Q: The target is DNA gyrase subunit A from Microbacterium terrae: MHERYVRGMDGRENALARRHIISAMLYAAEHQDELLRACATVEGDIASANAAIRKAFDVDVIQADAILTMQVRRFTPEAIQQLRVELSDVEAVLSP

The starting design is an 88-residue minibinder: SNESSEERIERVIIERIRAIIEALKKGNFNPPIFIVDPNGEIAEEEKPESPEELFYWLYLQKMLHPDNPEIVRLADEAMEILNELKAQ

Predicted starting complex, target first:
């Protein structure tokens, strides 16, 4: 009972969280000009940058933090493709 | 000390997740989360609006620090506590 419960709950909840974060990261990585423009408007600290990203991309605070924390190496075509693969994998797990 | 900014960030995250676990065990489902700047300093603390926001923040720490086994373990522990509470 406990083993079944943990497996089922962890799998779906983890997949939902993964999809939530990866989809925002992928969108930002695919819209680099928009990301740079939003960042250029920031006149303050990282919290102000988070607010600007939330507004520009219509995302939540966690998604904006993920976008702002992405390292430049994540913008290469190969890294973007890895995000696409990760999103596809999580969508398959979540499919009915 | 020769602690890098990344090592400092990870230490702060570990300390915070441990505090989150203690808060969850005491029935506090909205302990603060934080935004960390590149130098390892806390830029902002926010109370999550829901247990799902806390769950997503914990999952994000695993994604950002996959090579830190203590972060992964502690985040998984906190996420399991949240899942148990939501199942009730």
């Amino acid at each position: 009972m406990h083993e079944r419960y943990v497996r089922g709950m962890d799998g779906r909840e983890n997949a939902l969280a993964r999809r939530h974060i990866i989809s925002a990261m992928l969108y930002a990585a695919e819209h680099q000009d928009e990301l740079l423009r939003a960042c250029a408007t920031v006149e303050g600290d990282i919290a102000s940058a988070n607010a600007a990203i939330r507004k520009a991309f219509d995302v939540d605070v966690i998604q904006a933090d993920a976008i702002l924390t992405m390292q430049v190496r994540r913008f290469t075509p190969e890294a973007i493709q890895q995000l696409r693969v990760e999103l596809s994998d999580v969508e398959a797990v979540l499919s009915p | 000390s020769n602690e890098s900014s990344e090592e400092r960030i990870e230490r702060v995250i570990i300390e915070r997740i441990r505090a989150i676990i203690e808060a969850l065990k005491k029935g506090n489902f909205n302990p603060p989360i934080f935004i960390v700047d590149p130098n390892g300093e806390i830029a902002e603390e926010e109370k999550p609006e829901s247990p799902e926001e806390l769950f997503y923040w914990l999952y994000l720490q695993k994604m950002l620090h996959p090579d830190n086994p203590e972060i992964v373990r502690l985040a998984d522990e906190a996420m399991e506590i949240l899942n148990e509470l939501k199942a009730q």

Where do they meet?

A: On a mostly helical surface. The binder's second helix lies against target residues including N14, A17, R18, I21 and I62, its strands meet target I46, A47 and N50, and its third helix reaches target E13. All structures and binding effects here are computed and await experimental confirmation.

Q: Call the best design so far the parent. The first round is E46D+Y59F+K86R. Binder E46 grazes target V61, Y59 rests on target N14, A17, R18 and I21, and K86 forms a salt bridge with target E13. Is binding better or worse?

A: Far worse, by prediction. No reliable bound arrangement emerges, so there are no new contacts to interpret, and no single edit can be blamed. The starting design stays the parent.

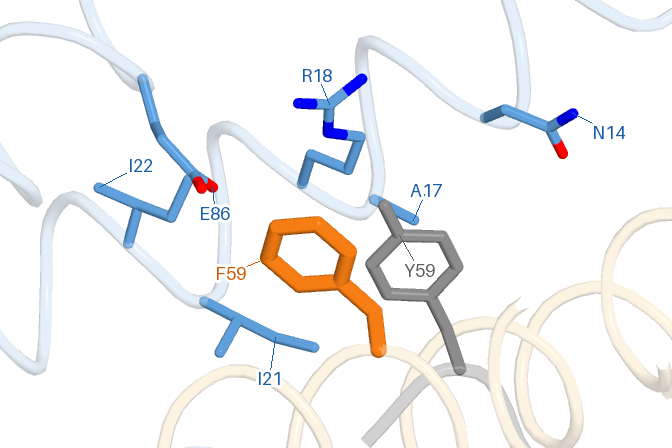
Y59F near target N14, A17, R18, I21 and I22, with the old side chain gray, the new one orange and target residues blue. These views use one predicted model apiece and draw its polar contacts as dashes; only those that persist from model to model count as bonds in the text.

Q: How does N83R compare with the parent? Binder N83, on the third helix, only brushes target M9, D10 and E13.

A: It is predicted to outperform the parent by a wide margin, and replaces it. R83 lies against target E13 and hydrogen bonds to target N14. Arginine's length and positive charge probably suit this acidic patch, which asparagine hardly reaches.

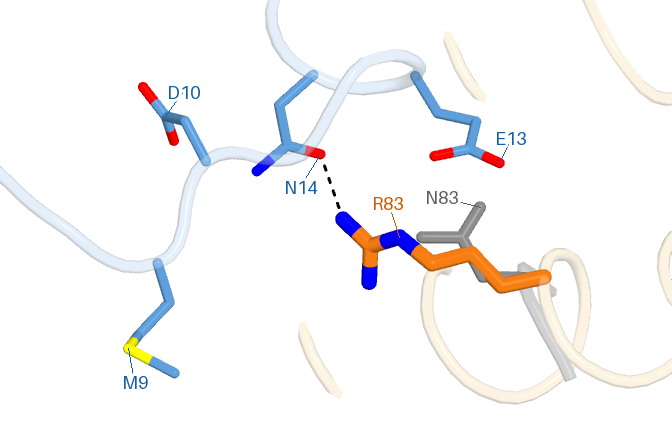
N83R beside target M9, D10, E13 and N14.

Q: Binder Y56, on the second helix, contacts target A17, H20 and I62. Where does Y56T stand in affinity?

A: Its computed affinity falls short of the parent's. T56 keeps those partners and adds target I21, while binder D37 gains target I46 and binder L60 loses target D65. A small polar side chain may suit this largely nonpolar patch less well.

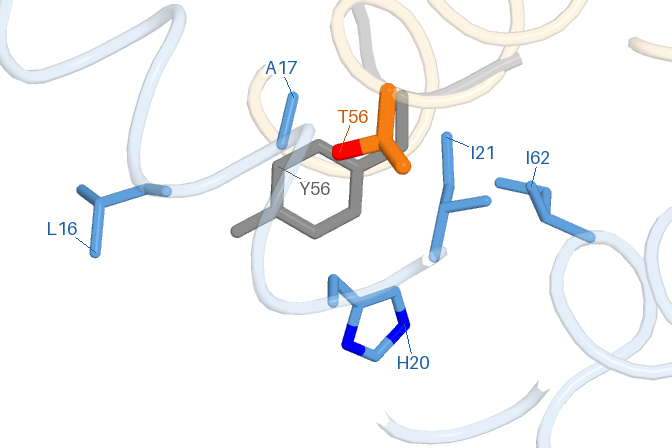
Y56T among target L16, A17, H20, I21 and I62.

Q: Binder A43, on the second strand, skims target I46 and A47. Does A43G push affinity up or down?

A: Down, in the prediction. G43 skims only target I46. Binder I35 and D37 gain contacts, but binder I33, E44 and E46 lose target I62, A47 and V61, respectively. Glycine's flexibility may loosen the strand.

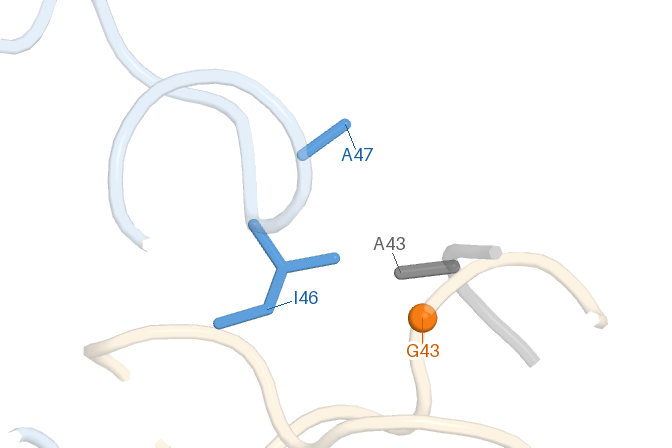
A43G next to target I46 and A47.

Q: On that strand, the parent's E46 sits against target V61. Would E46I bind more weakly or more strongly?

A: More strongly, the prediction says, so E46I joins N83R in the parent. The partner is still target V61, whose nonpolar side chain is probably better matched by isoleucine than by charged glutamate. Isoleucine also tends to favor strands.

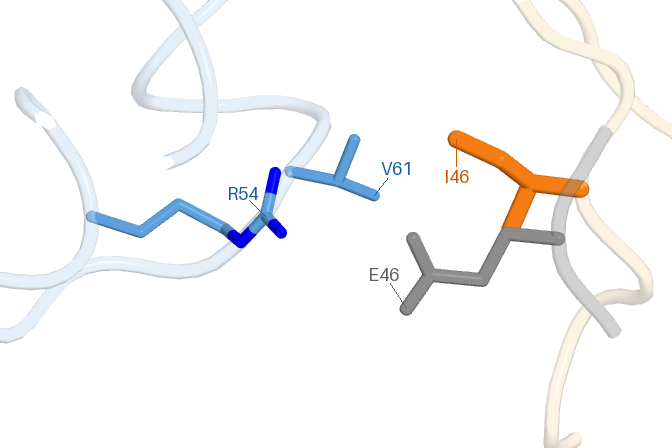
E46I with target R54 and V61.

Q: Is I46N, which replaces that binder isoleucine on target V61, better or worse?

A: Worse; predicted binding drops. The asparagine hardly reaches target V61, and a new salt bridge from binder E44 to target R54 does not make up the difference. That supports the idea that nonpolar contact matters here.

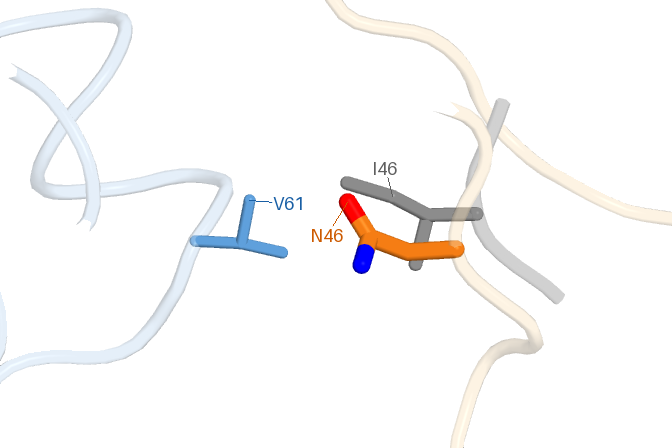
I46N near target V61.

Q: Binder D37 sits in a loop against the target's I46. What does D37E do?

A: It is expected to underperform the parent. E37 keeps the contact but comes close to target D45, so the extra length probably brings two negative charges near enough to repel.

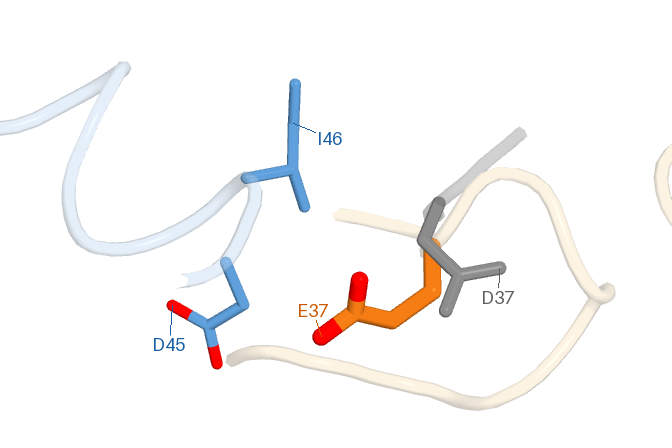
D37E beside target D45 and I46.

Q: How does Y56A compare? It removes the binder ring that meets target A17, H20 and I62.

A: It falls far short of the parent in predicted affinity. A56 only grazes target A17, I21 and I62. Binder F55 gains target N14, but binder R83 loses the salt bridge it makes with target D10 in the parent. Alanine is probably too small to fill the space.

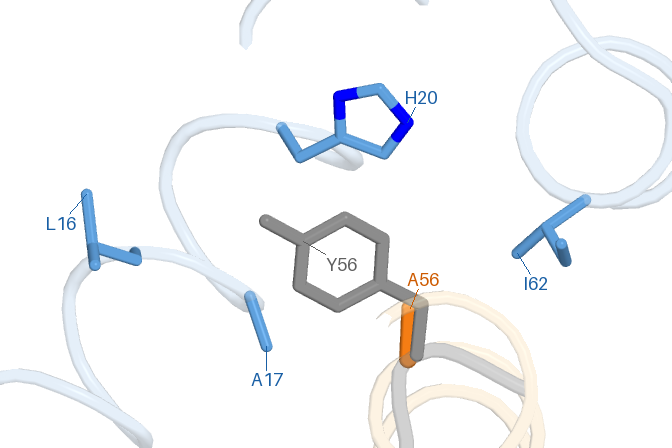
Y56A among target L16, A17, H20 and I62.

Q: Next is E44K+E53L+L64F. These binder residues touch target A47, I62 and T69, respectively. Does affinity go up or down?

A: Sharply down, as modelled. Each keeps its partner, while L53 adds target D60 and F64 adds target M25 and A66. Elsewhere, binder I33 and I35 lose target I62 and V61, and binder K86 loses its salt bridge to target E13. The binder may sit differently, though the round does not separate the edits' effects.

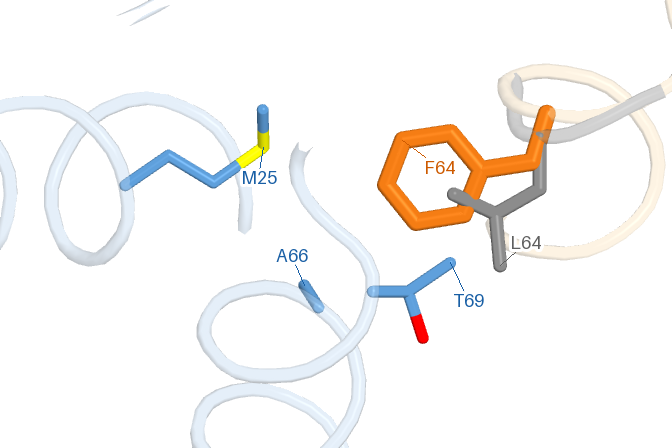
L64F with target M25, A66 and T69.

Q: Binder F34, on the first strand, has no lasting contact with the target. Would F34L be weaker or stronger?

A: Probably neither; the predictions are roughly equal. Leucine does not engage the target either, which may explain the tolerance. The parent keeps F34.

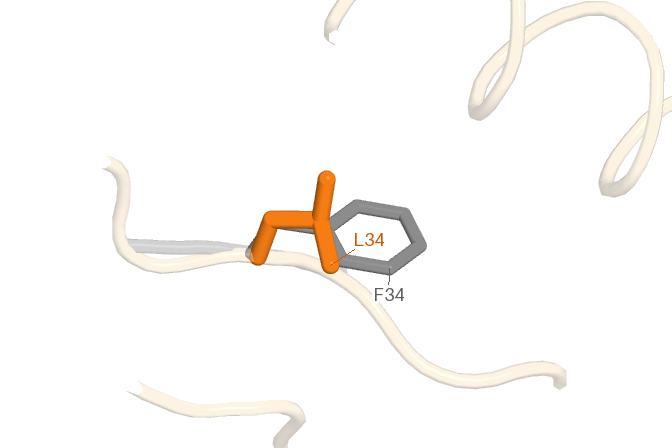
F34L, with no target residue close enough to draw.

Q: Binder L60, on the second helix, nestles against target I21, I62, D65 and A66. Does L60V bind better or worse?

A: Much worse, by prediction, and the binder can no longer be placed reliably on the target. Valine is shorter and less comfortable in a helix, so it may fail to span those residues, but there are no new contacts to check that against.

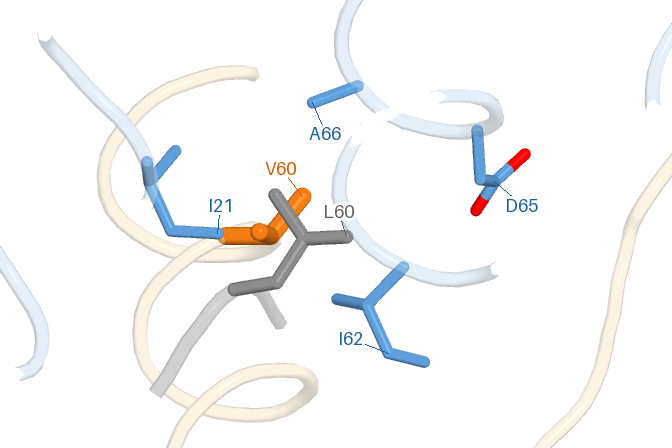
L60V among target I21, I62, D65 and A66.

Q: What is the effect of E84D? Binder E84, on the third helix, has no consistent target partner.

A: It is predicted to match the parent, which stays unchanged. D84 finds no partner either, so shortening this side chain while keeping its charge probably matters little.

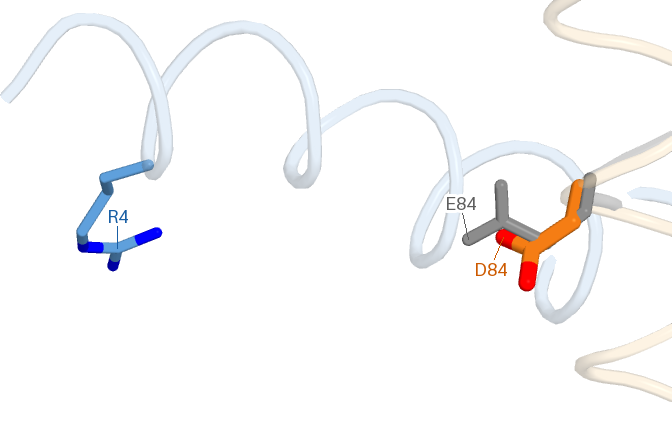
E84D with target R4.

Q: How does E53Y+M79Y+K86A compare? Binder E53 touches target I62, M79 brushes target N14, and K86 pairs with target E13.

A: Its computed affinity falls far below the parent's. Y53 keeps target I62, and Y79 lies on target G8, M9 and E13, hydrogen bonding to the last. A86 loses the salt bridge. Binder Y59 gains target I21, while binder F55 loses target A17. The losses may outweigh the gains, but no edit is isolated.

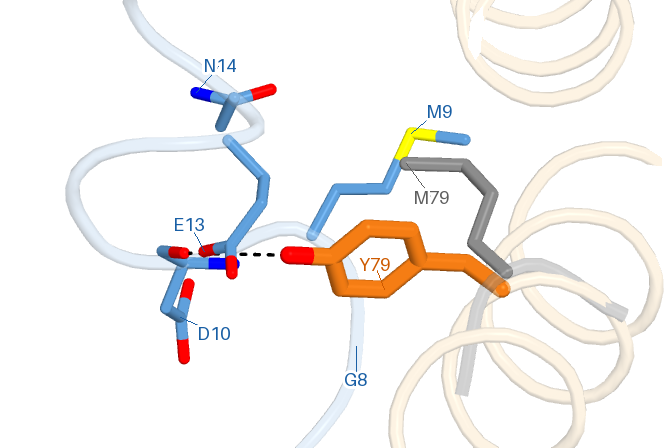
M79Y near target G8, M9, D10, E13 and N14.

Q: Binder I46 still rests on target V61. Which way does I46D move affinity?

A: Down, according to the prediction. D46 has no stable target contact, and binder K86 loses its salt bridge with target E13. As with asparagine, a short polar side chain seems a poor partner for valine.

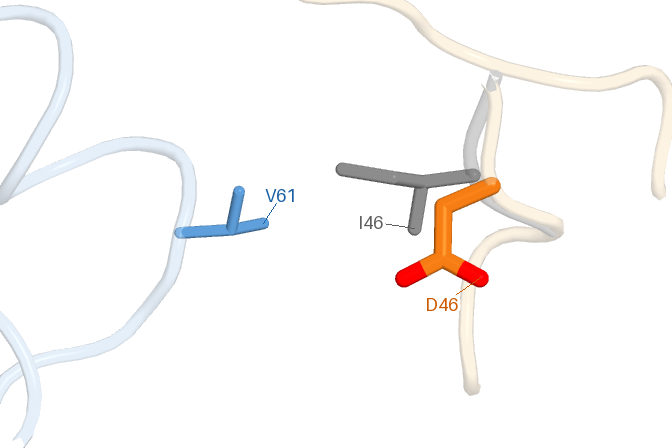
I46D near target V61.

Q: Would Y56V+Y59E+M79Q be weaker or stronger? In the parent, Y56 meets target A17, H20 and I62, Y59 meets target N14, A17 and R18, and M79 grazes target N14.

A: Stronger, as predicted, and all three edits enter the parent. V56 contacts target A17, I21 and I62. E59 keeps tyrosine's partners, adding a salt bridge to target R18 and a hydrogen bond to target N14, which also hydrogen bonds with binder Q79. Binder F55 and M63 gain contacts, while binder L60 and R83 give up some packing. The polar links plausibly help, but this round cannot show whether valine contributes or is merely tolerated.

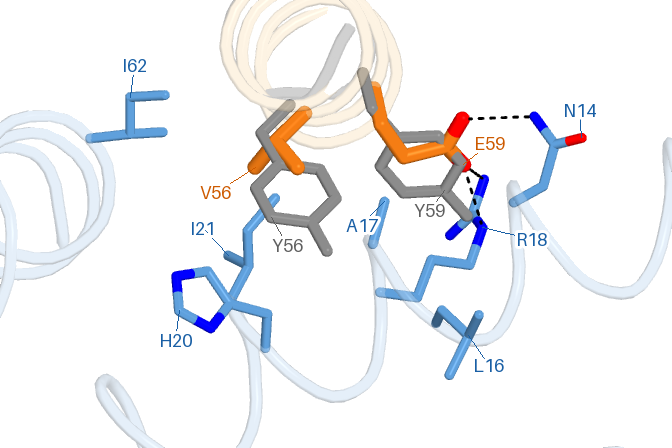
Y59E and Y56V among target N14, A17, R18, H20, I21 and I62.

Q: E59I replaces that binder glutamate, which touches target A17 and bonds to target N14 and R18. Better or worse?

A: Worse; modelled binding drops. I59 lies on target A17 and I21 with neither polar link, and binder Q79 loses its hydrogen bond too. Added packing by binder I35, P38 and L60 does not compensate, suggesting that glutamate's charge and hydrogen bonding count here.

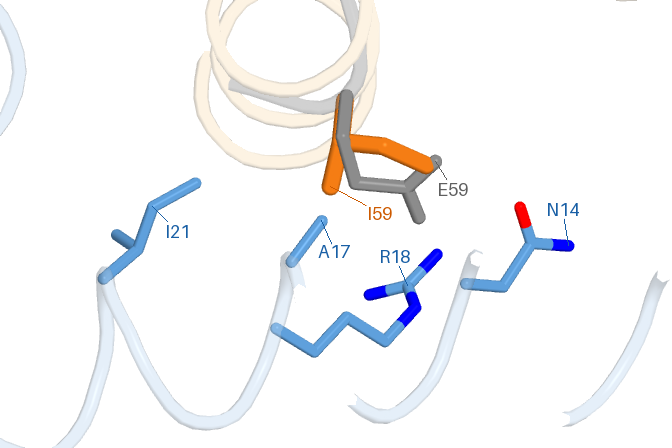
E59I with target N14, A17, R18 and I21.

Q: Binder F55, on the second helix, lies against target E13, N14 and A17. How does F55Y fare?

A: It is expected to roughly match the parent, and is not kept. Y55 retains target E13 and N14 and hydrogen bonds to the latter, but binder E59 and Q79 lose their hydrogen bonds to that residue. The changes may cancel out.

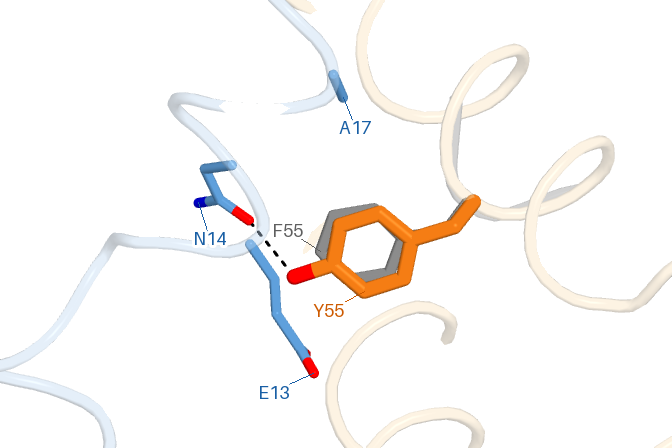
F55Y beside target E13, N14 and A17.

Q: Which design is best overall?

A: The one carrying E46I+Y56V+Y59E+M79Q+N83R, with a confidently modelled interface and far better predicted binding than the start: SNESSEERIERVIIERIRAIIEALKKGNFNPPIFIVDPNGEIAEEIKPESPEELFVWLELQKMLHPDNPEIVRLADEAQEILRELKAQ

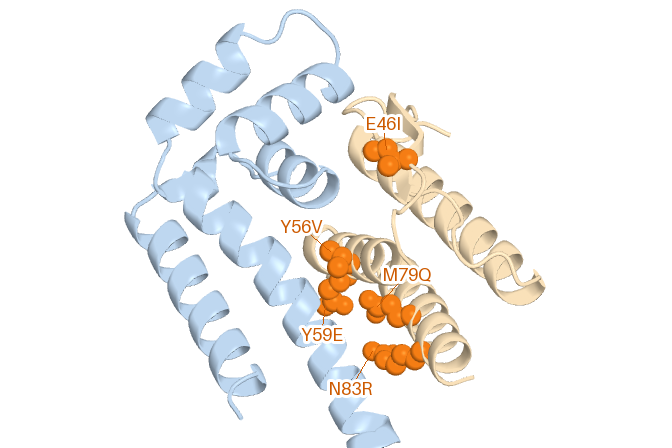
The whole final complex, with the target pale blue, the binder pale orange and side chains that differ from the start as orange spheres.

Q: What does this target want from a binder?

A: The predictions favor a nonpolar center bordered by matched charges and hydrogen bonds. In the center, binder V56, W57, L60 and M63 together cover target A17, I21, I22, I62 and A66. On the strands, binder I33 and I35 extend that surface, and binder position 46 does best with isoleucine against target V61.

At the polar edge, the clearest gain comes from arginine at binder position 83, which in the final design forms salt bridges with target D10 and E13 and a hydrogen bond with target N14. Glutamate at binder position 59 suits target R18 and N14, while binder V56 and Q79 are supported only in combination with it.

In the binder, the predictions disfavor valine at 60, alanine or threonine at 56, short polar residues at 46, glycine at 43, isoleucine in place of E59, and a longer acid at 37, near target D45. Extra contacts alone do not ensure better predicted binding, especially when existing ones are lost.